Engineer: The target is a barstar (barnase inhibitor) domain-containing protein from Paenibacillus.

Target sequence: MLSNIKELFGDLDFFSKQVAEADLSTIMFEKYDFSKGYMAIDTIFTKCDQFLNLKEAFAAIFCKELHDMHEWDISTQHSPDDLQWIKAIKEIWIPENYLKFEGIQLEFVDVNNFIKKVEYDLESLNVTKTAANNFFMKITENPEVIRLKKGHVYDKFFCQNNDYYFIYEWGIYA

Starting antibody Fv, with heavy (HC) and light (LC) chains each numbered sequentially: VH: QVQLQESGPGLVKPSQTLSLTCSFSGFFSSSRSYLIGWIRQPSGKGLEWLAHIINDEDIDYNPSLKSRLTISKDTSKNQVSLKITSVTAADTAVYFCARLSIGDIPSFDWGQGTLVTVSS VL: DIQMTQSTSSLSASVGDRVTITCRASQDIGNALSWYQQKPGKAVKLLIYYADISPSGVPSRFSGSGSGTDYTLTISSLQQEDFATYFCLQTLEIPKTFGQGTKLEIK

A model of the two together, with the target as the first chain:
């Protein structure tokens, strides 16, 4: 898992093309989001069986995140085979979201520590495990966990279990 | 690189609807959504938070003003709009839009403000 | 609603002074507190978030402290450009609420 993600960031031509080629109309995502006025948890799940490999899945999740950000409306400005759009992904979006400032960390995380963090974050939002049962069951089913980025009050994890690739992103609004 | 600019009518008569627009550019944040908020400041007074929007399904209003407020986002124009119905002299203020982001480097960016006067 | 009180509306100080500005919440806000600087004719600037964290680009002379209901902004050695109005903001609950502001003036 970790080596494949490192390879993506080592080949931005390939990575940007994979992002542009993701067909979001054929890929199913499940989102579980929790928020309180100052804090949010955002997650994106996608079944492993929709992809040939992890690299394709990671690129598709990133494409989904770009569409959801509202800063770049792919449906009204660019298509997946637009060379200008592929260049924007490579030179703007990948660098701005992962490489600039403190950069990407890319480290394994102990599963028990990850689960404790998820429980703590839900408790801080007053979300019980019962109220978030489907989310909690999916996220705790023996995942491999990589931290992508860490800030003072921000964490982003990429995870894989038998059924899903998923992102867990936590942060505090300033 | 983040730039926010408020625009508004300058002068509005009592009982009319006040419409404000925040135009923004340069949002190259993390994969996480940011929120755009509206704050106002009457002359010589404190700041009052009015509303914020992340997307069409994630909107919060100040409860004391909720019945008069509508916030909306037009992503194709990079604009957020605020409407305040049935205005009175109490709505005279400088109106600011602001962006709050969440990510590895949080930011909070304000526009310069636009004065709105409610007068007959 | 959570009320934020800045009991001092103005302070007089000289360049080089250590200045403290306080903010009290009407209930525990769990460090969901930010400090802002406002100058006439200029955009409001974030100084501190989550009670004690400094954003990149904010001078190190600004620091935040406190917990629960009592929070403090400290300027360790006042500079000419620091004469401004300072506000706290709680973001734990809706409506988000600001303190009344503390104006820092030249002595």

Analyst: All structures and binding effects here are computed predictions, not experimental measurements.

Engineer: In the first trial, is HC D104G with LC L92F deleterious to binding?

Analyst: Yes, the pair is predicted to be deleterious, so the starting sequence remains the working design. HC D104, in CDR-H3, forms a salt bridge with target K149, and LC L92, in CDR-L3, rests against target Y38. Glycine removes the charge and frees the backbone, while phenylalanine adds bulk. The variant has no reliable pose, and neither swap can be singled out.

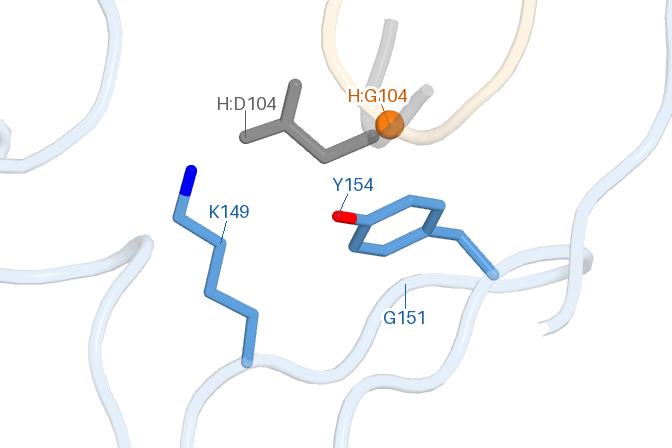
HC D104G, with the old side chain in gray, the new residue in orange and target K149, G151 and Y154 in blue. Each close-up shows one of several predicted models, with close polar atoms joined by dashes; the text goes by what most predictions agree on, which may be fewer bonds.

Engineer: Does the LC I53N variant hold on to the target more tightly?

Analyst: Seemingly not; its predicted grip loosens. This CDR-L2 isoleucine lies against target H152. Polar asparagine may replace that packing poorly, though its own contacts are uncertain.

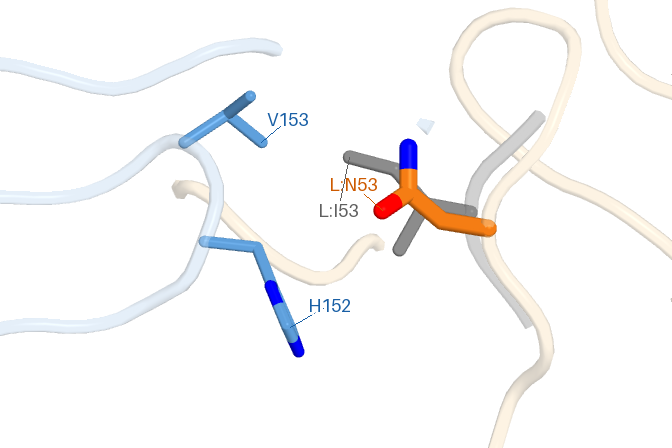
LC I53N overlaid on the working design's pose, beside target H152 and V153.

Engineer: In the computational model, does HC G103Y with LC S34G tighten or loosen the complex?

Analyst: It loosens the modelled complex greatly. HC G103, in CDR-H3, grazes target Y154, and LC S34, in CDR-L1, just reaches target A174. Tyrosine could crowd the loop, or losing serine could remove support, but there is no dependable pose to decide between them.

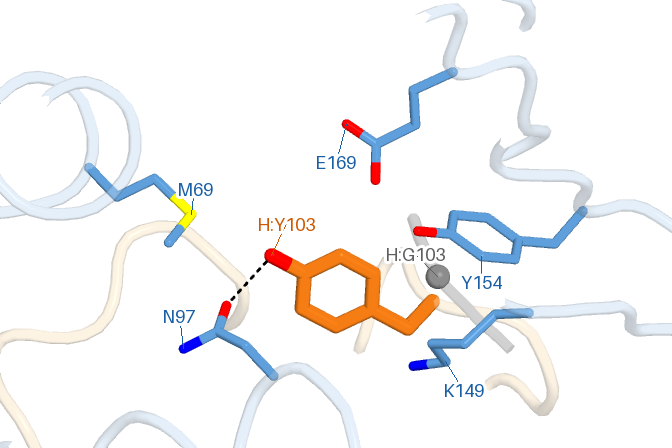
HC G103Y with target K149, Y154 and E169.

Engineer: Is the effect of HC S30N plus HC S31E on affinity positive, negative, or null?

Analyst: Negative, by prediction. In CDR-H1, HC S30 brushes target M69 and N97, while HC S31 sits against target E65. A glutamate beside that acid might be repelled, but the new contacts are unresolved and the asparagine could also contribute.

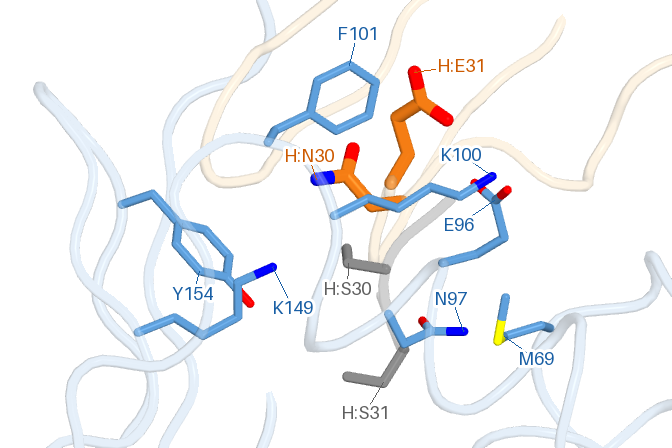
HC S30N and S31E overlaid on the working design's pose, with target M69, E96 and N97.

Engineer: Is LC I53L deleterious to binding?

Analyst: Yes, it is predicted to weaken binding. Leucine keeps the hydrophobic character but branches differently, and its placement is unclear. Since asparagine also loses ground, isoleucine's particular shape may matter against target H152.

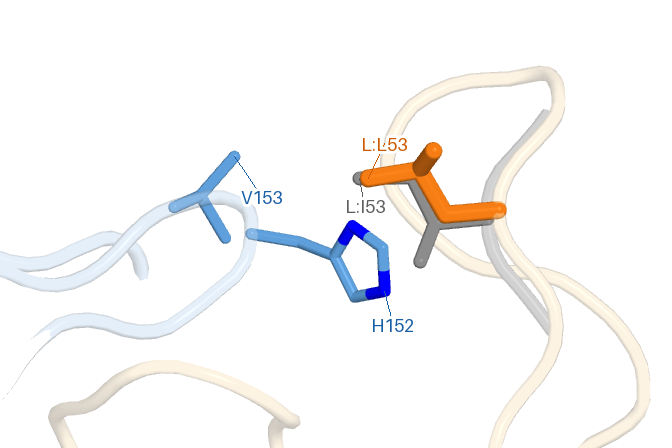
LC I53L superimposed on the working design's pose, near target H152 and V153.

Engineer: Does the HC D104M variant hold the target more tightly?

Analyst: Seemingly not; its computed grip weakens. Methionine cannot keep the salt bridge to target K149, and no trustworthy pose emerges. A flexible, neutral side chain may give up that attraction without supplying anything in return.

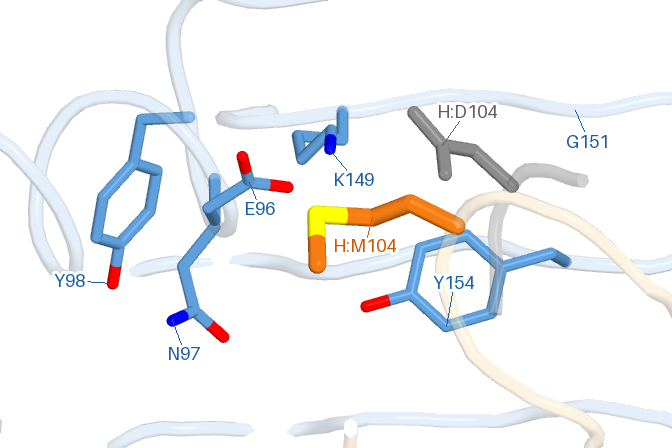
HC D104M laid over the working design's pose, with target K149, G151 and Y154.

Engineer: Does HC D58H with LC Y50R tighten or loosen the complex?

Analyst: It loosens the modelled complex. HC D58, in CDR-H2, only skims target S35, whereas LC Y50, in CDR-L2, leans on target V153 and I172. Those hydrophobic residues plausibly suit an aromatic ring better than a charged arginine, but the swaps come together and their new contacts are unknown.

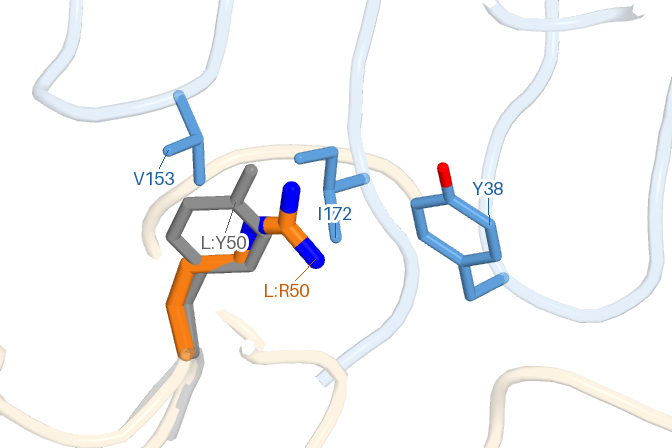
LC Y50R overlaid on the working design's pose, with target Y38, V153 and I172.

Engineer: Is the effect of HC S30D on affinity positive, negative, or null?

Analyst: Essentially null in the prediction, so it is not kept. Where serine brushes target M69 and N97, aspartate lies against target E71 and makes a backbone hydrogen bond with it, at the cost of bringing like charges together. Elsewhere, HC R32 gains a salt bridge with target D33, while LC T91 loses its backbone hydrogen bond to target Y38. Such gains and losses may cancel.

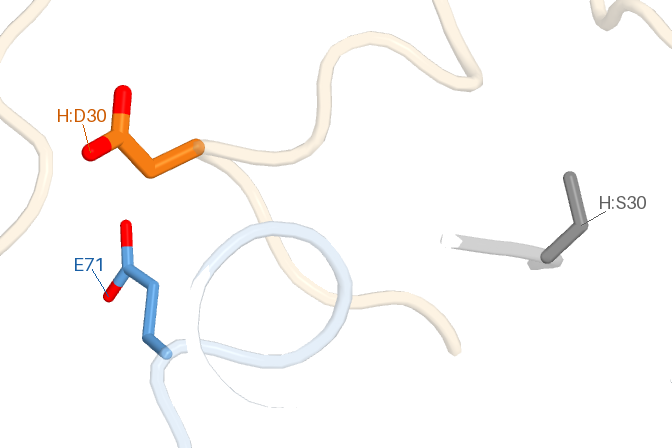
HC S30D beside target E71, with the earlier binder laid onto the new pose.

Engineer: Is HC F28D deleterious to binding?

Analyst: Yes, it is predicted to be severely deleterious. This CDR-H1 phenylalanine nestles against target I92 and W93. A short, charged aspartate probably covers that hydrophobic patch poorly, and the variant finds no convincing alternative pose.

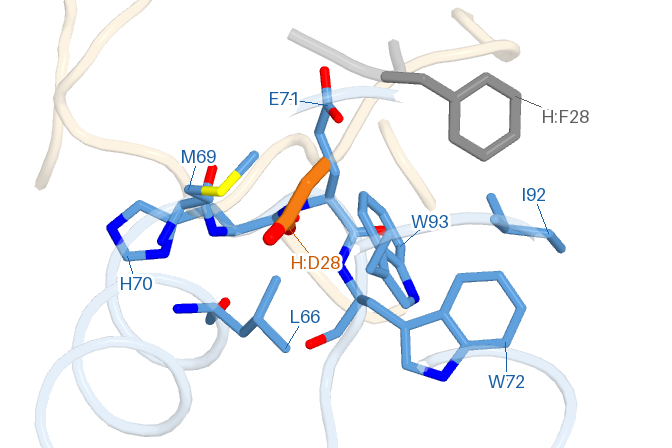
HC F28D overlaid on the working design's pose, with target H70, E71, I92 and W93.

Engineer: Does the HC N55T variant hold on more tightly?

Analyst: Seemingly not; its predicted grip stays similar, and the swap is left out. The CDR-H2 asparagine has no consistent partner, while threonine meets target E71. HC S33 also gains contact with target Y173, but the backbone bond between LC T91 and target Y38 goes, perhaps offsetting the added packing.

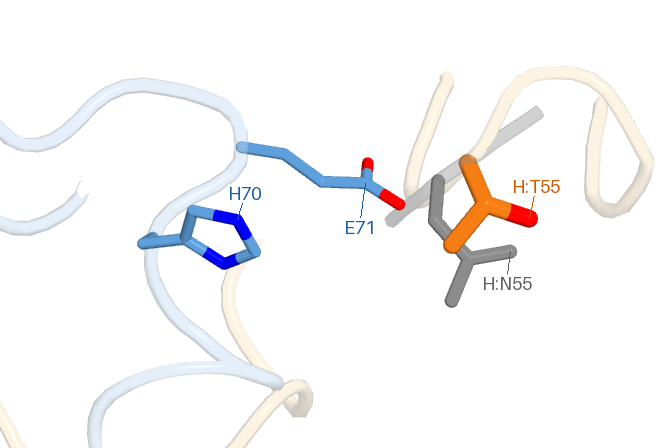
HC N55T with target H70 and E71.

Engineer: Does HC F27G with HC G103I tighten or loosen the complex?

Analyst: It loosens the computed complex. HC F27, in CDR-H1, has only a glancing contact with target W93, as HC G103 does with target Y154. Removing a ring from one loop and adding a branched side chain to another could distort either, but without a reliable pose the contacts do not settle it.

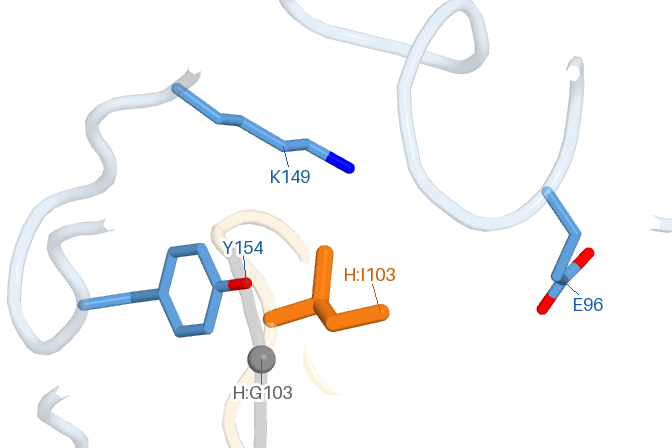
HC G103I with target E96, K149 and Y154.

Engineer: Is the effect of HC F28R on affinity positive, negative, or null?

Analyst: About null, as modelled, so the working design stands. The pose shifts, and arginine lies against target H70 and E71 instead of I92 and W93. LC T91 again loses its bond to target Y38. An aromatic ring is evidently not essential here; a long, positive side chain may find a home near the acidic target E71 that aspartate cannot.

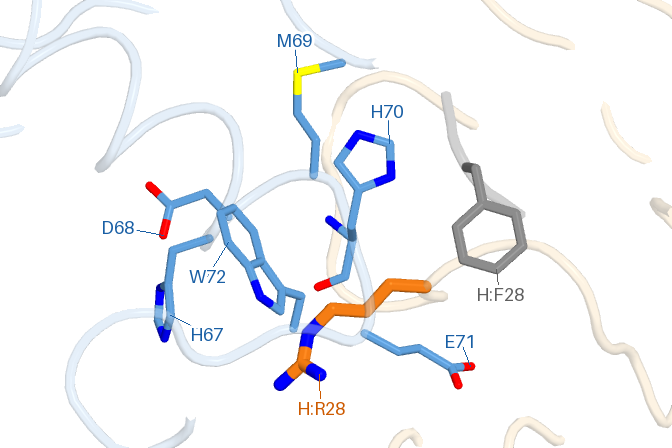
HC F28R near target H70, E71 and W72, with the earlier binder laid onto the new pose.

Engineer: Is HC G103L with HC D104S deleterious to binding?

Analyst: Yes, the predicted loss is large. Leucine adds bulk where glycine grazes target Y154, and serine gives up the salt bridge to target K149. The new arrangement is uncertain. Each trial that enlarges HC G103 fares worse, suggesting a need for glycine's size or flexibility, though each also carries another swap.

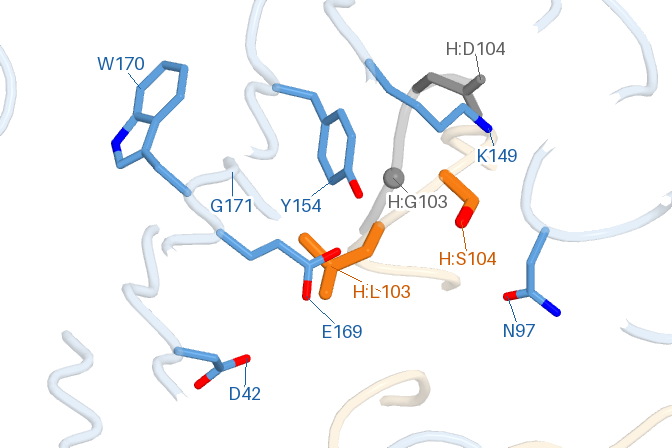
HC G103L and D104S overlaid on the working design's pose, with target K149, Y154 and E169.

Engineer: Does the variant with HC Y34W and HC S107L hold on more tightly?

Analyst: Seemingly not; its predicted grip loosens sharply. Neither HC Y34 in CDR-H1 nor HC S107 in CDR-H3 steadily touches the target, and the variant cannot be placed with confidence, so contacts do not explain this. The larger side chains might disturb the loops themselves.

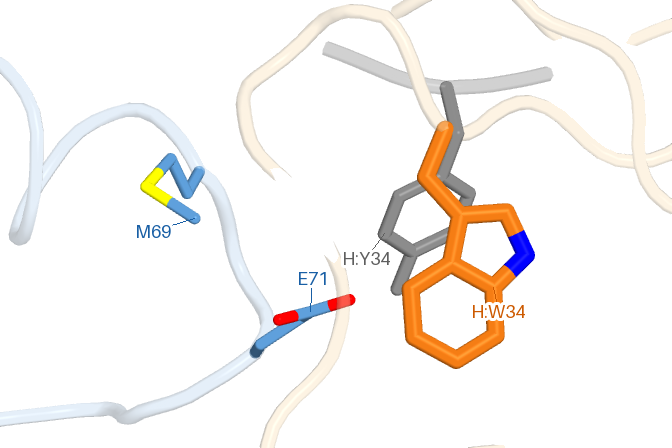
HC Y34W superimposed on the working design's pose, near target M69 and E71.

Engineer: Does HC D104P tighten or loosen the complex?

Analyst: It tightens the modelled complex greatly and enters the working design. The salt bridge to target K149 gives way to proline packing against target K149 and Y154. The pose shifts: HC F24 reaches target W72, and HC R32 gains a salt bridge with target D33 and contact with target D68. Methionine also removes the charge yet fares worse, so the benefit probably comes from proline's compact ring or its restraint on the CDR-H3 backbone.

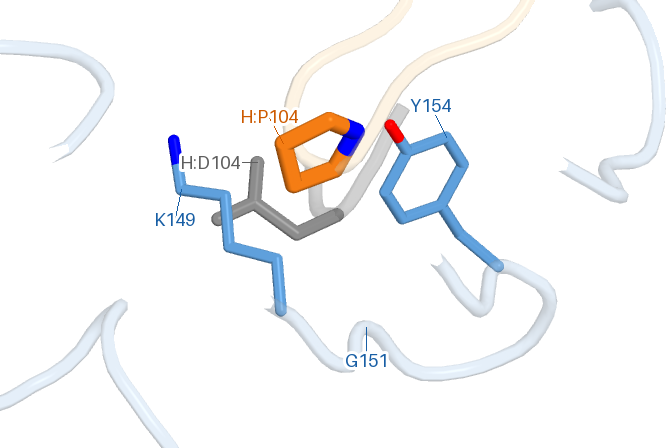
HC D104P with target K149, G151 and Y154.

Engineer: On that background, is the effect of HC I54R plus LC E93D on affinity positive, negative, or null?

Analyst: Positive, by prediction, and both swaps are kept. In the working design, HC I54 of CDR-H2 only skims target S35 and Y173. Arginine rests against target S35, forms a salt bridge with target D42 and hydrogen-bonds to target Y173. LC position 93, in CDR-L3, has no stable contact before or after.

Elsewhere, HC S33, HC Y34 and LC S56 gain packing with target D42, M69 and F101, respectively, while HC F24, Y34 and K73 leave target W72. Arginine's reach and charge suit this site, but neither swap is tested alone, so the gain belongs to the pair.

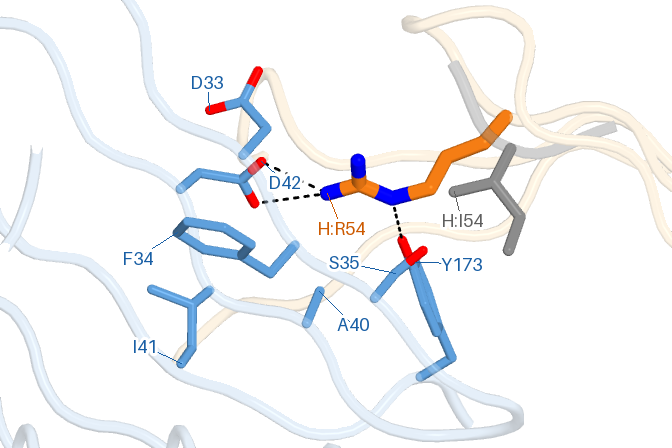
HC I54R with target S35, D42 and Y173.

Engineer: Which design is best overall?

Analyst: The one carrying HC D104P, HC I54R and LC E93D. It is predicted to bind far better than the start, with moderate confidence in its interface.

Final sequence: VH: QVQLQESGPGLVKPSQTLSLTCSFSGFFSSSRSYLIGWIRQPSGKGLEWLAHIRNDEDIDYNPSLKSRLTISKDTSKNQVSLKITSVTAADTAVYFCARLSIGPIPSFDWGQGTLVTVSS VL: DIQMTQSTSSLSASVGDRVTITCRASQDIGNALSWYQQKPGKAVKLLIYYADISPSGVPSRFSGSGSGTDYTLTISSLQQEDFATYFCLQTLDIPKTFGQGTKLEIK

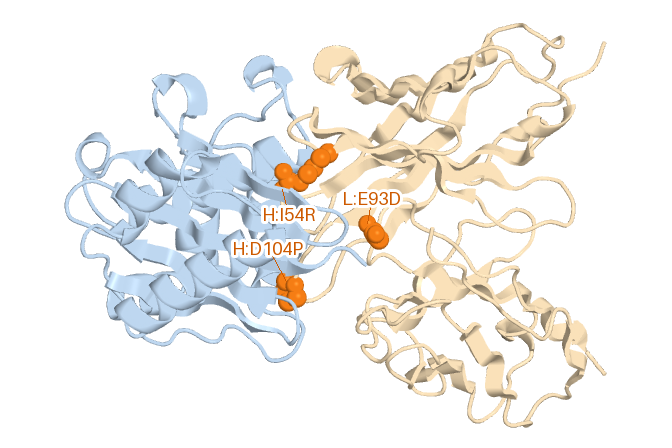
The final complex, with the target pale blue, the binder pale orange and the side chains changed from the start as orange spheres.

Engineer: What does this target want from a binder?

Analyst: The predictions favor close, nonpolar packing from CDR-H3: proline at HC 104 against target K149 and Y154, HC I102 along target Y154, E169 and G171 to Y173, and HC I105 on target F101. They also favor long, positive side chains facing the target's acids, with HC R54 pairing with target D42, HC R32 with target D33 and D68, and HC K73 with target E71.

Aromatic and aliphatic residues complete the modelled interface. HC F27 meets target W72 and W93, LC Y50 and I53 cover target H152, V153 and I172, and LC L92 meets target Y38.

The predictions argue against aspartate at HC 28, methionine at HC 104, and asparagine or leucine at LC 53. More tentatively, since the evidence comes from paired swaps, they discourage bulk at HC 103, enlarging HC 34 and 107 together, glutamate at HC 31 and arginine at LC 50.